# Side-chain changes in a nanobody against a DUF3244 domain-containing protein

The target, a DUF3244 domain-containing protein: MKEVSLPAAIVHLSVVLPRFSEVGSYNVNVSKDKTGSQIIATGAGNAVERDGGKVSVNVMLDLRAAKPGAYFLATVRGTDNGTYYYPLKIN

The starting nanobody (VHH): EVQLVESGGGLVQAGGSLGLSCSASGLTVSEYDMGWYRQAPGKQREFVARIDWVDSTDYADTVKGRFTISRDNAKNTVYLQMNSLKPEDTAVYYCSSDYFGEEDYWGQGTLVTVSS

Modelled complex:
């Protein structure tokens, strides 16, 4: 589950955040690198606590214009811009 | 079998410093989110610090500027340097690994007592 593969399409994701993450507003970005300088898709959602104590955020991302390759998915915490990266492959 | 073993806890006076270590076996610390959590008696376990798989760090507001998490991949060990300690830092400190909200492992904990 560490590297997620997604199609170059409109996708609906449930992103599980690190343990003890705050609930609330998050932005979710897809970029080529960890600097955030080349964001190719963005979405937003409200992170909620689920069964088992996990915190997740549902987002919709439009990946239709993305070329196949390696990317990063970043969750950006709304209160202080704290950022967490996930590896992402687009096919 | 995954095993996380904390060490370095003890008694320290307020204003002092203490370094914690977490040796891992059965997993590679550079491939996981590694973190420190603490639990004081009668309180819920709380987040202290995390170093993620891409070496980004995050800290609880109560420890920012005083605590530093780091990782030595060659030794497969995670560290927590604690400076300017306060009595409210007294707790059992746990090393933990996390894989994108799954496959979490915990150490046994090491007690840190900060006296005034």
């Amino acid at each position: 589950m560490k590297e997620v593969s997604l199609p170059a399409a409109i996708v609906h994701l449930s992103v599980v955040l690190p343990r003890f993450s705050e609930v609330g507003s998050y932005n979710v970005n897809v970029s080529k690198d960890k600097t955030g300088s080349q964001i190719i898709a963005t979405g937003a959602g409200n992170a909620v606590e689920r069964d088992g104590g996990k915190v997740s955020v549902n987002v919709m991302l439009d990946l239709r214009a993305a070329k196949p390759g390696a990317y990063f998915l970043a969750t950006v915490r709304g209160t202080d811009n704290g950022t967490y990266y996930y590896p992402l492959k687009i096919n | 079998e995954v095993q996380l073993v904390e060490s370095g806890g003890g008694l320290v006076q307020a204003g002092g410093s203490l370094g914690l270590s977490c040796s891992a076996s059965g997993l590679t610390v550079s491939e996981y989110d590694m973190g420190w959590y603490r639990q004081a008696p009668g309180k819920q376990r709380e987040f202290v610090a995390r170093i993620d798989w891409v070496d980004s760090t995050d800290y609880a507001d109560t420890v920012k500027g005083r605590f530093t998490i780091s990782r030595d991949n060659a030794k497969n060990t995670v560290y927590l340097q604690m400076n300017s300690l306060k009595p409210e830092d007294t707790a059992v400190y746990y090393c933990s690994s996390d894989y994108f909200g799954e496959e979490d492992y915990w150490g046994q904990g090491t007690l840190v007592t900060v006296s005034s």

The site comprised target strand residues, including V16, F72, R77 and T83 through P87, and loop residues, including M1, K2, P18 through S21 and K34. It offered aromatic rings, exposed backbone and positive charges. Nanobody positions are numbered sequentially along the chain.

All structures and binding outcomes here came from computation, and none was measured. Each variant was made from, and compared with, the baseline, meaning the best design so far.

## 1. Positions 98, 99 and 100

Three CDR3 substitutions came together: D to E at position 98, Y to I at 99 and F to Y at 100. Predicted affinity was about unchanged, and the baseline stayed.

The longer E98 added a salt bridge to target R19. However, I99 lost the tyrosine's hydrogen bond to the backbone of target K2, and Y100 lay against target V16 instead of K2, Y84, Y86 and P87. Gains and losses may have cancelled.

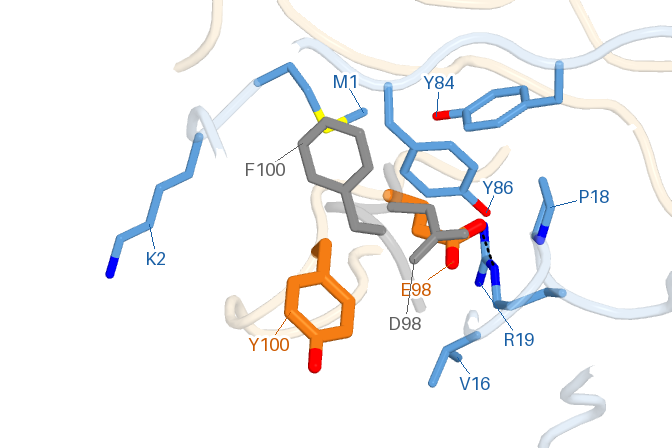
F to Y at 100 and D to E at 98 near target V16, R19 and Y86, with old side chains gray, new ones orange and target residues blue. Here and below, any dashes link polar atoms that lie close in one sampled model; only those that persist from model to model count as bonds in the text.

## 2. Positions 58 and 100

D to T at position 58, in CDR2, accompanied F to Y at 100. The variant was predicted to bind more weakly and was dropped.

No reliable pose emerged. D58 had formed a salt bridge with target R77, which neutral threonine cannot do. That loss was a plausible cause, although the aromatic change could also have contributed.

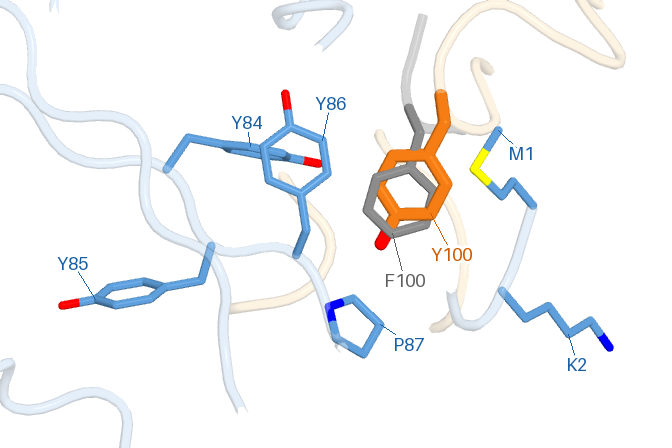
F to Y at 100 beside target K2, Y84, Y86 and P87.

## 3. Positions 52, 98 and 99

This variant combined D to Q at position 52, in CDR2, with D to E at 98 and Y to E at 99. Its predicted affinity was higher, and it became the baseline.

Q52 kept the contact with target Y84 and added a hydrogen bond to the backbone of Y85. E98 reached target P18 and hydrogen-bonded to the R19 backbone, as binder R50 now also did, while E99 lay against target K2. Longer polar side chains apparently reached backbone groups better, but no single substitution could take the credit.

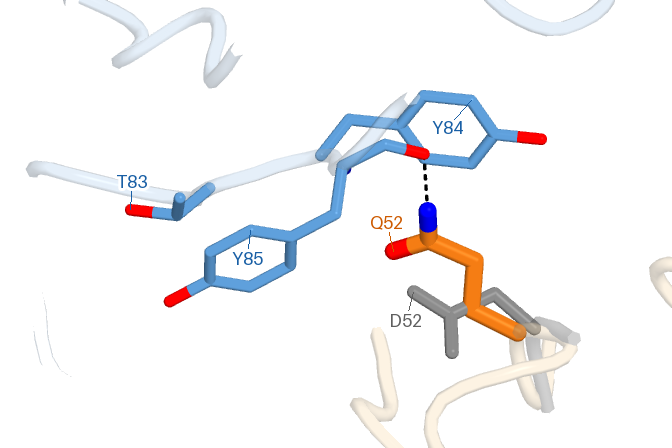
D to Q at 52 beside target T83, Y84 and Y85.

## 4. Positions 33, 50 and 104

The substitutions were D to A at position 33 (CDR1), R to Y at 50 (CDR2) and D to E at 104 (CDR3). Predicted affinity was far lower, so none was kept.

D33 had hydrogen-bonded to target Y84, R50 had touched target P18, Y84 and the R19 backbone, and D104 had paired with target R19. With all three disturbed and the pose uncertain, the cause remained open.

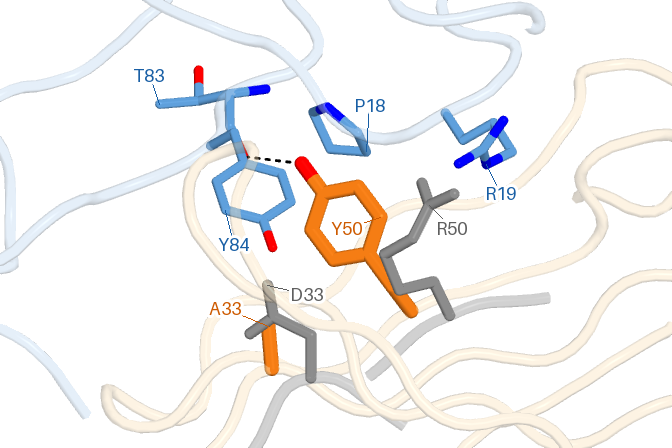
R to Y at 50 and D to A at 33 near target P18, R19 and Y84.

## 5. Position 100

F to Q at position 100 was tested alone. It was predicted to bind about as tightly as the baseline and was not adopted.

Phenylalanine had rested against target Y84 and Y86, whereas glutamine only grazed these and their neighbours. The ring therefore seemed dispensable.

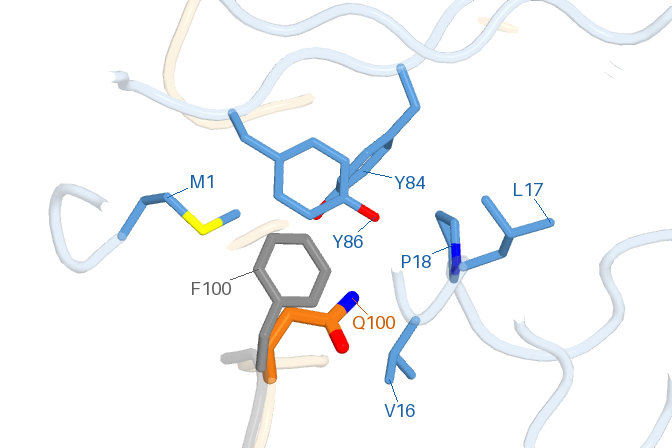
F to Q at 100 among target V16, P18, Y84 and Y86.

## 6. Positions 30 and 58

S to D at position 30, in CDR1, was paired with D to N at 58. The pair was far inferior by the score and was discarded.

The complex could not be modelled with confidence. S30 had made no lasting contact, while asparagine at 58 removed the charge facing target R77. Suspicion again fell on that salt bridge, though the new charge at 30 was not tested separately.

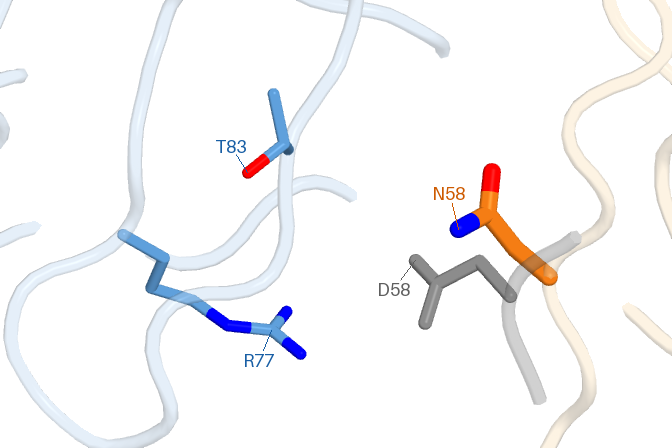
D to N at 58 near target R77 and T83.

## 7. Position 53

W to Y at position 53, in CDR2, was the only change. Predicted affinity was lower, and tryptophan stayed.

W53 had covered target F72, Y85, Y86 and P87 while hydrogen-bonding to the Y85 backbone. Tyrosine gave no dependable pose, perhaps because its smaller ring and differently placed donor could not do both jobs.

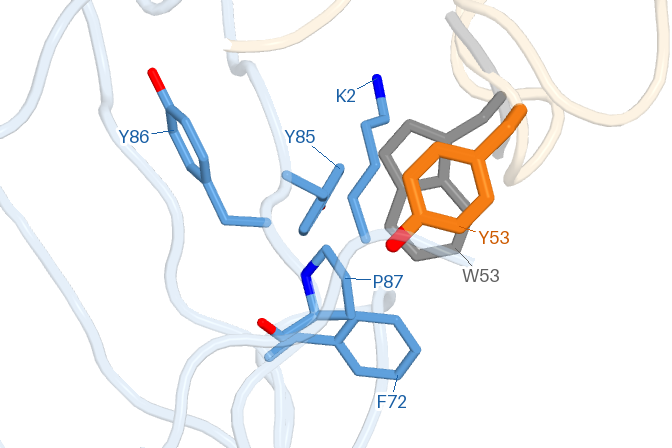
W to Y at 53 beside target F72, Y85, Y86 and P87.

## 8. Positions 31, 33 and 58

E to D at position 31, in CDR1, joined D to K at 33 and D to Y at 58. This variant was predicted to bind far more weakly, leaving the baseline in place.

Its placement was uncertain. E31 had lacked a stable contact, but the other substitutions removed acids facing target Y84 and R77. Lysine may also have been unwelcome at a positively charged site.

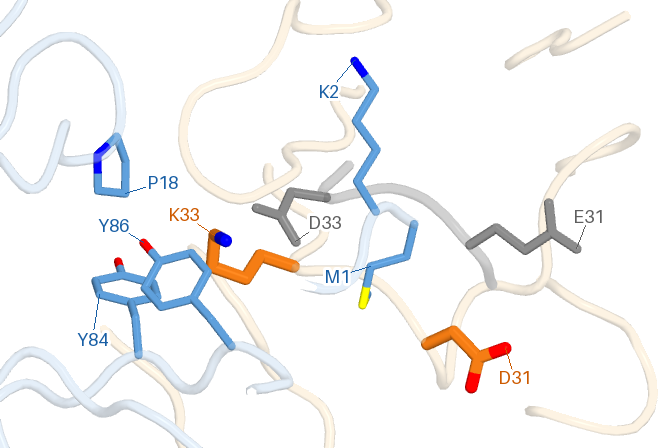
D to K at 33 and E to D at 31 near target M1, K2, P18 and Y84.

## 9. Positions 33, 98 and 100

Here D to E at position 33 came with E to L at 98 and F to L at 100. Predicted affinity was far lower, and the variant was set aside.

No trustworthy pose resulted. Leucine could not reproduce a side-chain hydrogen bond from E98 to the backbone of target R19, and the other changes altered the packing around target Y84. Any of these might have mattered.

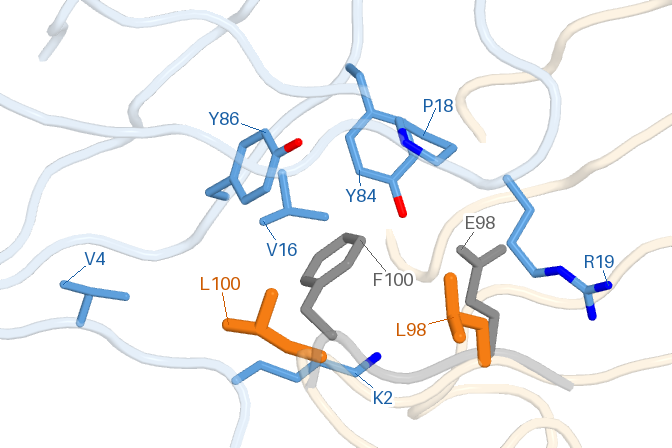
F to L at 100 and E to L at 98, laid onto the earlier design's pose near target P18, R19, Y84 and Y86.

## 10. Position 52

Q to F at position 52 was made alone. It was far inferior by the score, so glutamine remained.

Q52 had touched target Y84 and hydrogen-bonded to the Y85 backbone. Phenylalanine, which yielded no convincing pose, is bulkier and has no polar group, suggesting that this position suited a slimmer, polar side chain.

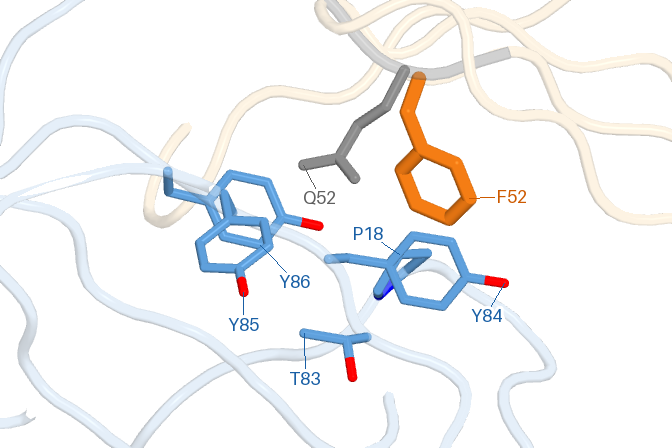
Q to F at 52 beside target T83, Y84 and Y85.

## 11. Positions 31, 33 and 99

The variant carried E to L at position 31, D to N at 33 and E to Q at 99. It was predicted to bind more weakly and was not kept.

Three negative charges disappeared, including those beside target Y84 and K2. Poorer electrostatic matching was possible, but the unresolved pose offered no specific explanation.

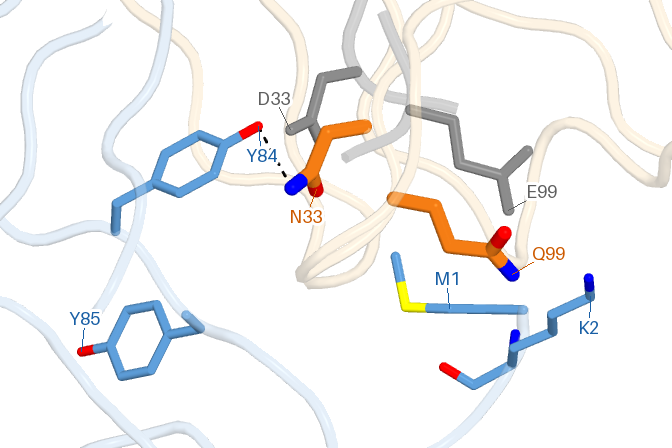
E to Q at 99 and D to N at 33 near target K2 and Y84.

## 12. Position 33

D to L at position 33 was the sole substitution. Predicted affinity was far higher, making this the new baseline.

Leucine gave up the hydrogen bond to target Y84 and nestled against both that ring and target P18. Binder R50 and D58 now hydrogen-bonded to Y84 instead, and framework R45 replaced F47 against target F20. Position 33 apparently suited a nonpolar side chain large enough to bridge two rings, which also avoided the cost of burying a charge. The earlier A, K, E and N offered no comparable shape, though none was tested alone.

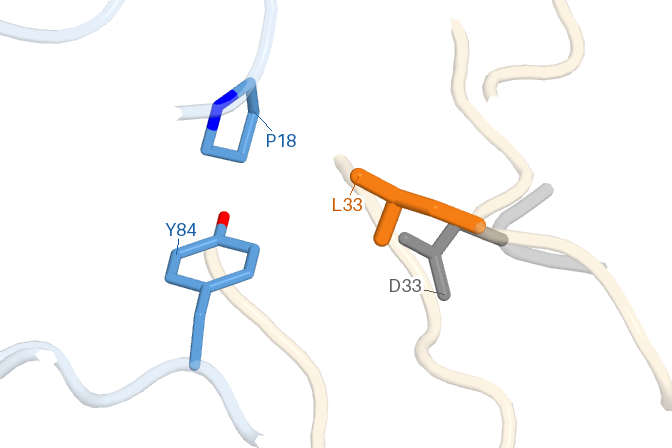
D to L at 33 beside target P18 and Y84.

## 13. Positions 54 and 100

V to I at position 54, in CDR2, was combined with F to Q at 100. The result was predicted to bind more tightly and became the baseline.

I54 kept valine's contacts with target K34 and Y85, using a slightly larger side chain. Q100 retained target Y86 and traded contacts with M1 and P18 for packing and a backbone hydrogen bond at V16. Glutamine alone had made little difference on an earlier baseline, so the gain could have reflected isoleucine, the changed surroundings or both.

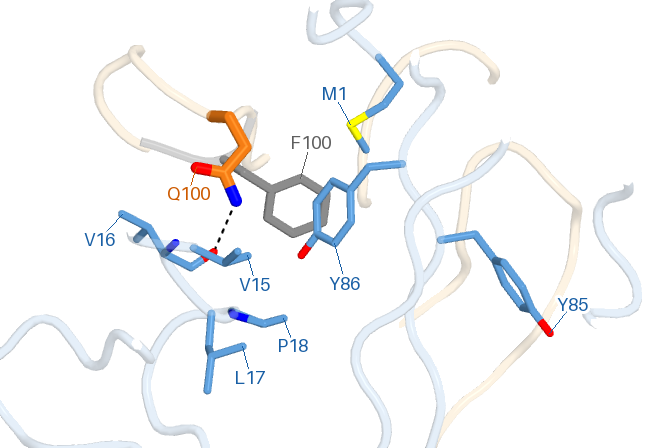
F to Q at 100 near target V16, P18 and Y86.

## 14. Positions 53, 98 and 99

W to F at position 53 came with E to D at 98 and E to T at 99. Predicted affinity was far lower, and the baseline stood.

F53 lost the hydrogen bond to the target Y85 backbone and the contacts with M1 and Y86. D98 kept its backbone bond to target R19 but packed less widely, T99 lost hold of target M1 and K2, and binder Q100 left target V16. Smaller side chains seemed to loosen the interface at several points.

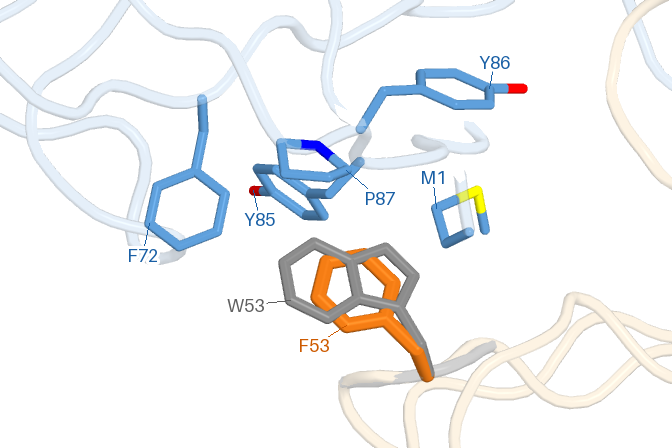
W to F at 53 beside target M1, F72, Y85, Y86 and P87.

## 15. Positions 32, 98 and 104

Y to W at position 32, in CDR1, accompanied E to R at 98 and D to N at 104. The combination was far inferior by the score and was dropped.

Y32 had only brushed target M1, whereas E98 and D104 had both engaged target R19. Arginine at 98 may have repelled R19, but no well-defined pose was available to confirm it.

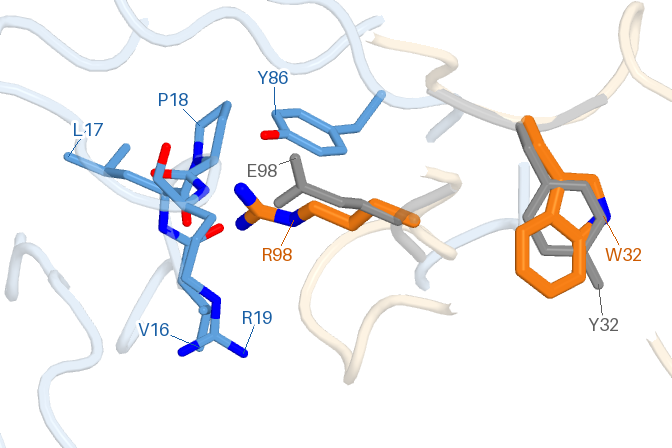
E to R at 98 and Y to W at 32, laid onto the earlier design's pose near target P18, R19 and Y86.

## 16. Position 104

D to G at position 104 stood alone. Predicted affinity was essentially the same, and aspartate was retained.

The salt bridge to target R19 vanished, but binder S96 and the S97 backbone gained hydrogen bonds to that arginine, possibly compensating.

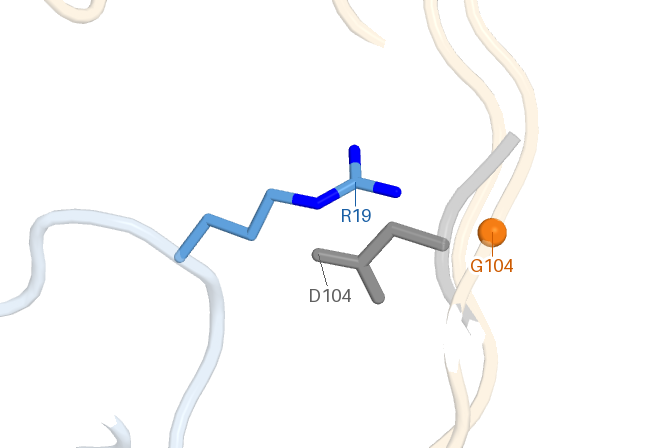
D to G at 104 beside target R19.

## The final design and what the target wants

The best design was variant 13: EVQLVESGGGLVQAGGSLGLSCSASGLTVSEYLMGWYRQAPGKQREFVARIQWIDSTDYADTVKGRFTISRDNAKNTVYLQMNSLKPEDTAVYYCSSEEQGEEDYWGQGTLVTVSS

It carried L33, Q52, I54, E98, E99 and Q100. Its interface was confidently modelled, and its predicted affinity was far higher than the starting nanobody's.

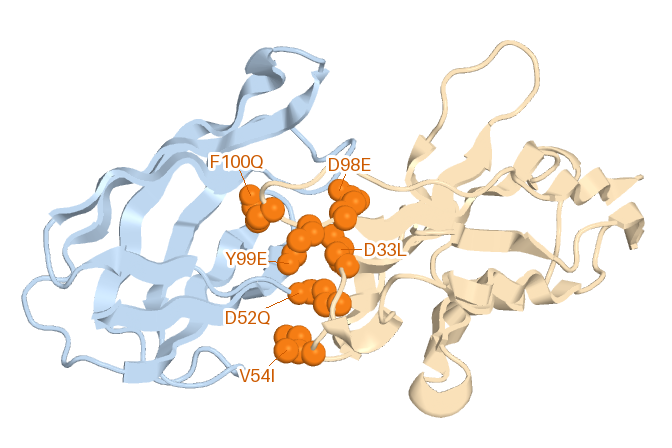
The final complex, with the target pale blue, the binder pale orange and side chains differing from the start as orange spheres.

The predictions favored a nonpolar core surrounded by hydrogen bonds to the target's backbone. The clearest preferences were leucine at binder position 33 against target P18 and Y84, tryptophan at 53 across target F72 and Y85 through P87, and polar glutamine at 52 beside target Y85.

Combined substitutions gave less certain support for D58 opposite target R77, I54 against target K34 and Y85, and long acidic side chains at 98 and 99 near target R19 and K2. Binder R50 linked target P18, R19 and Y84 but was never varied alone. Positions 100 and 104 were more forgiving, accepting glutamine and glycine respectively.

The predictions argued against a smaller ring at 53, phenylalanine at 52 and, more tentatively, neutralizing 58 or placing a positive charge at 33 or 98.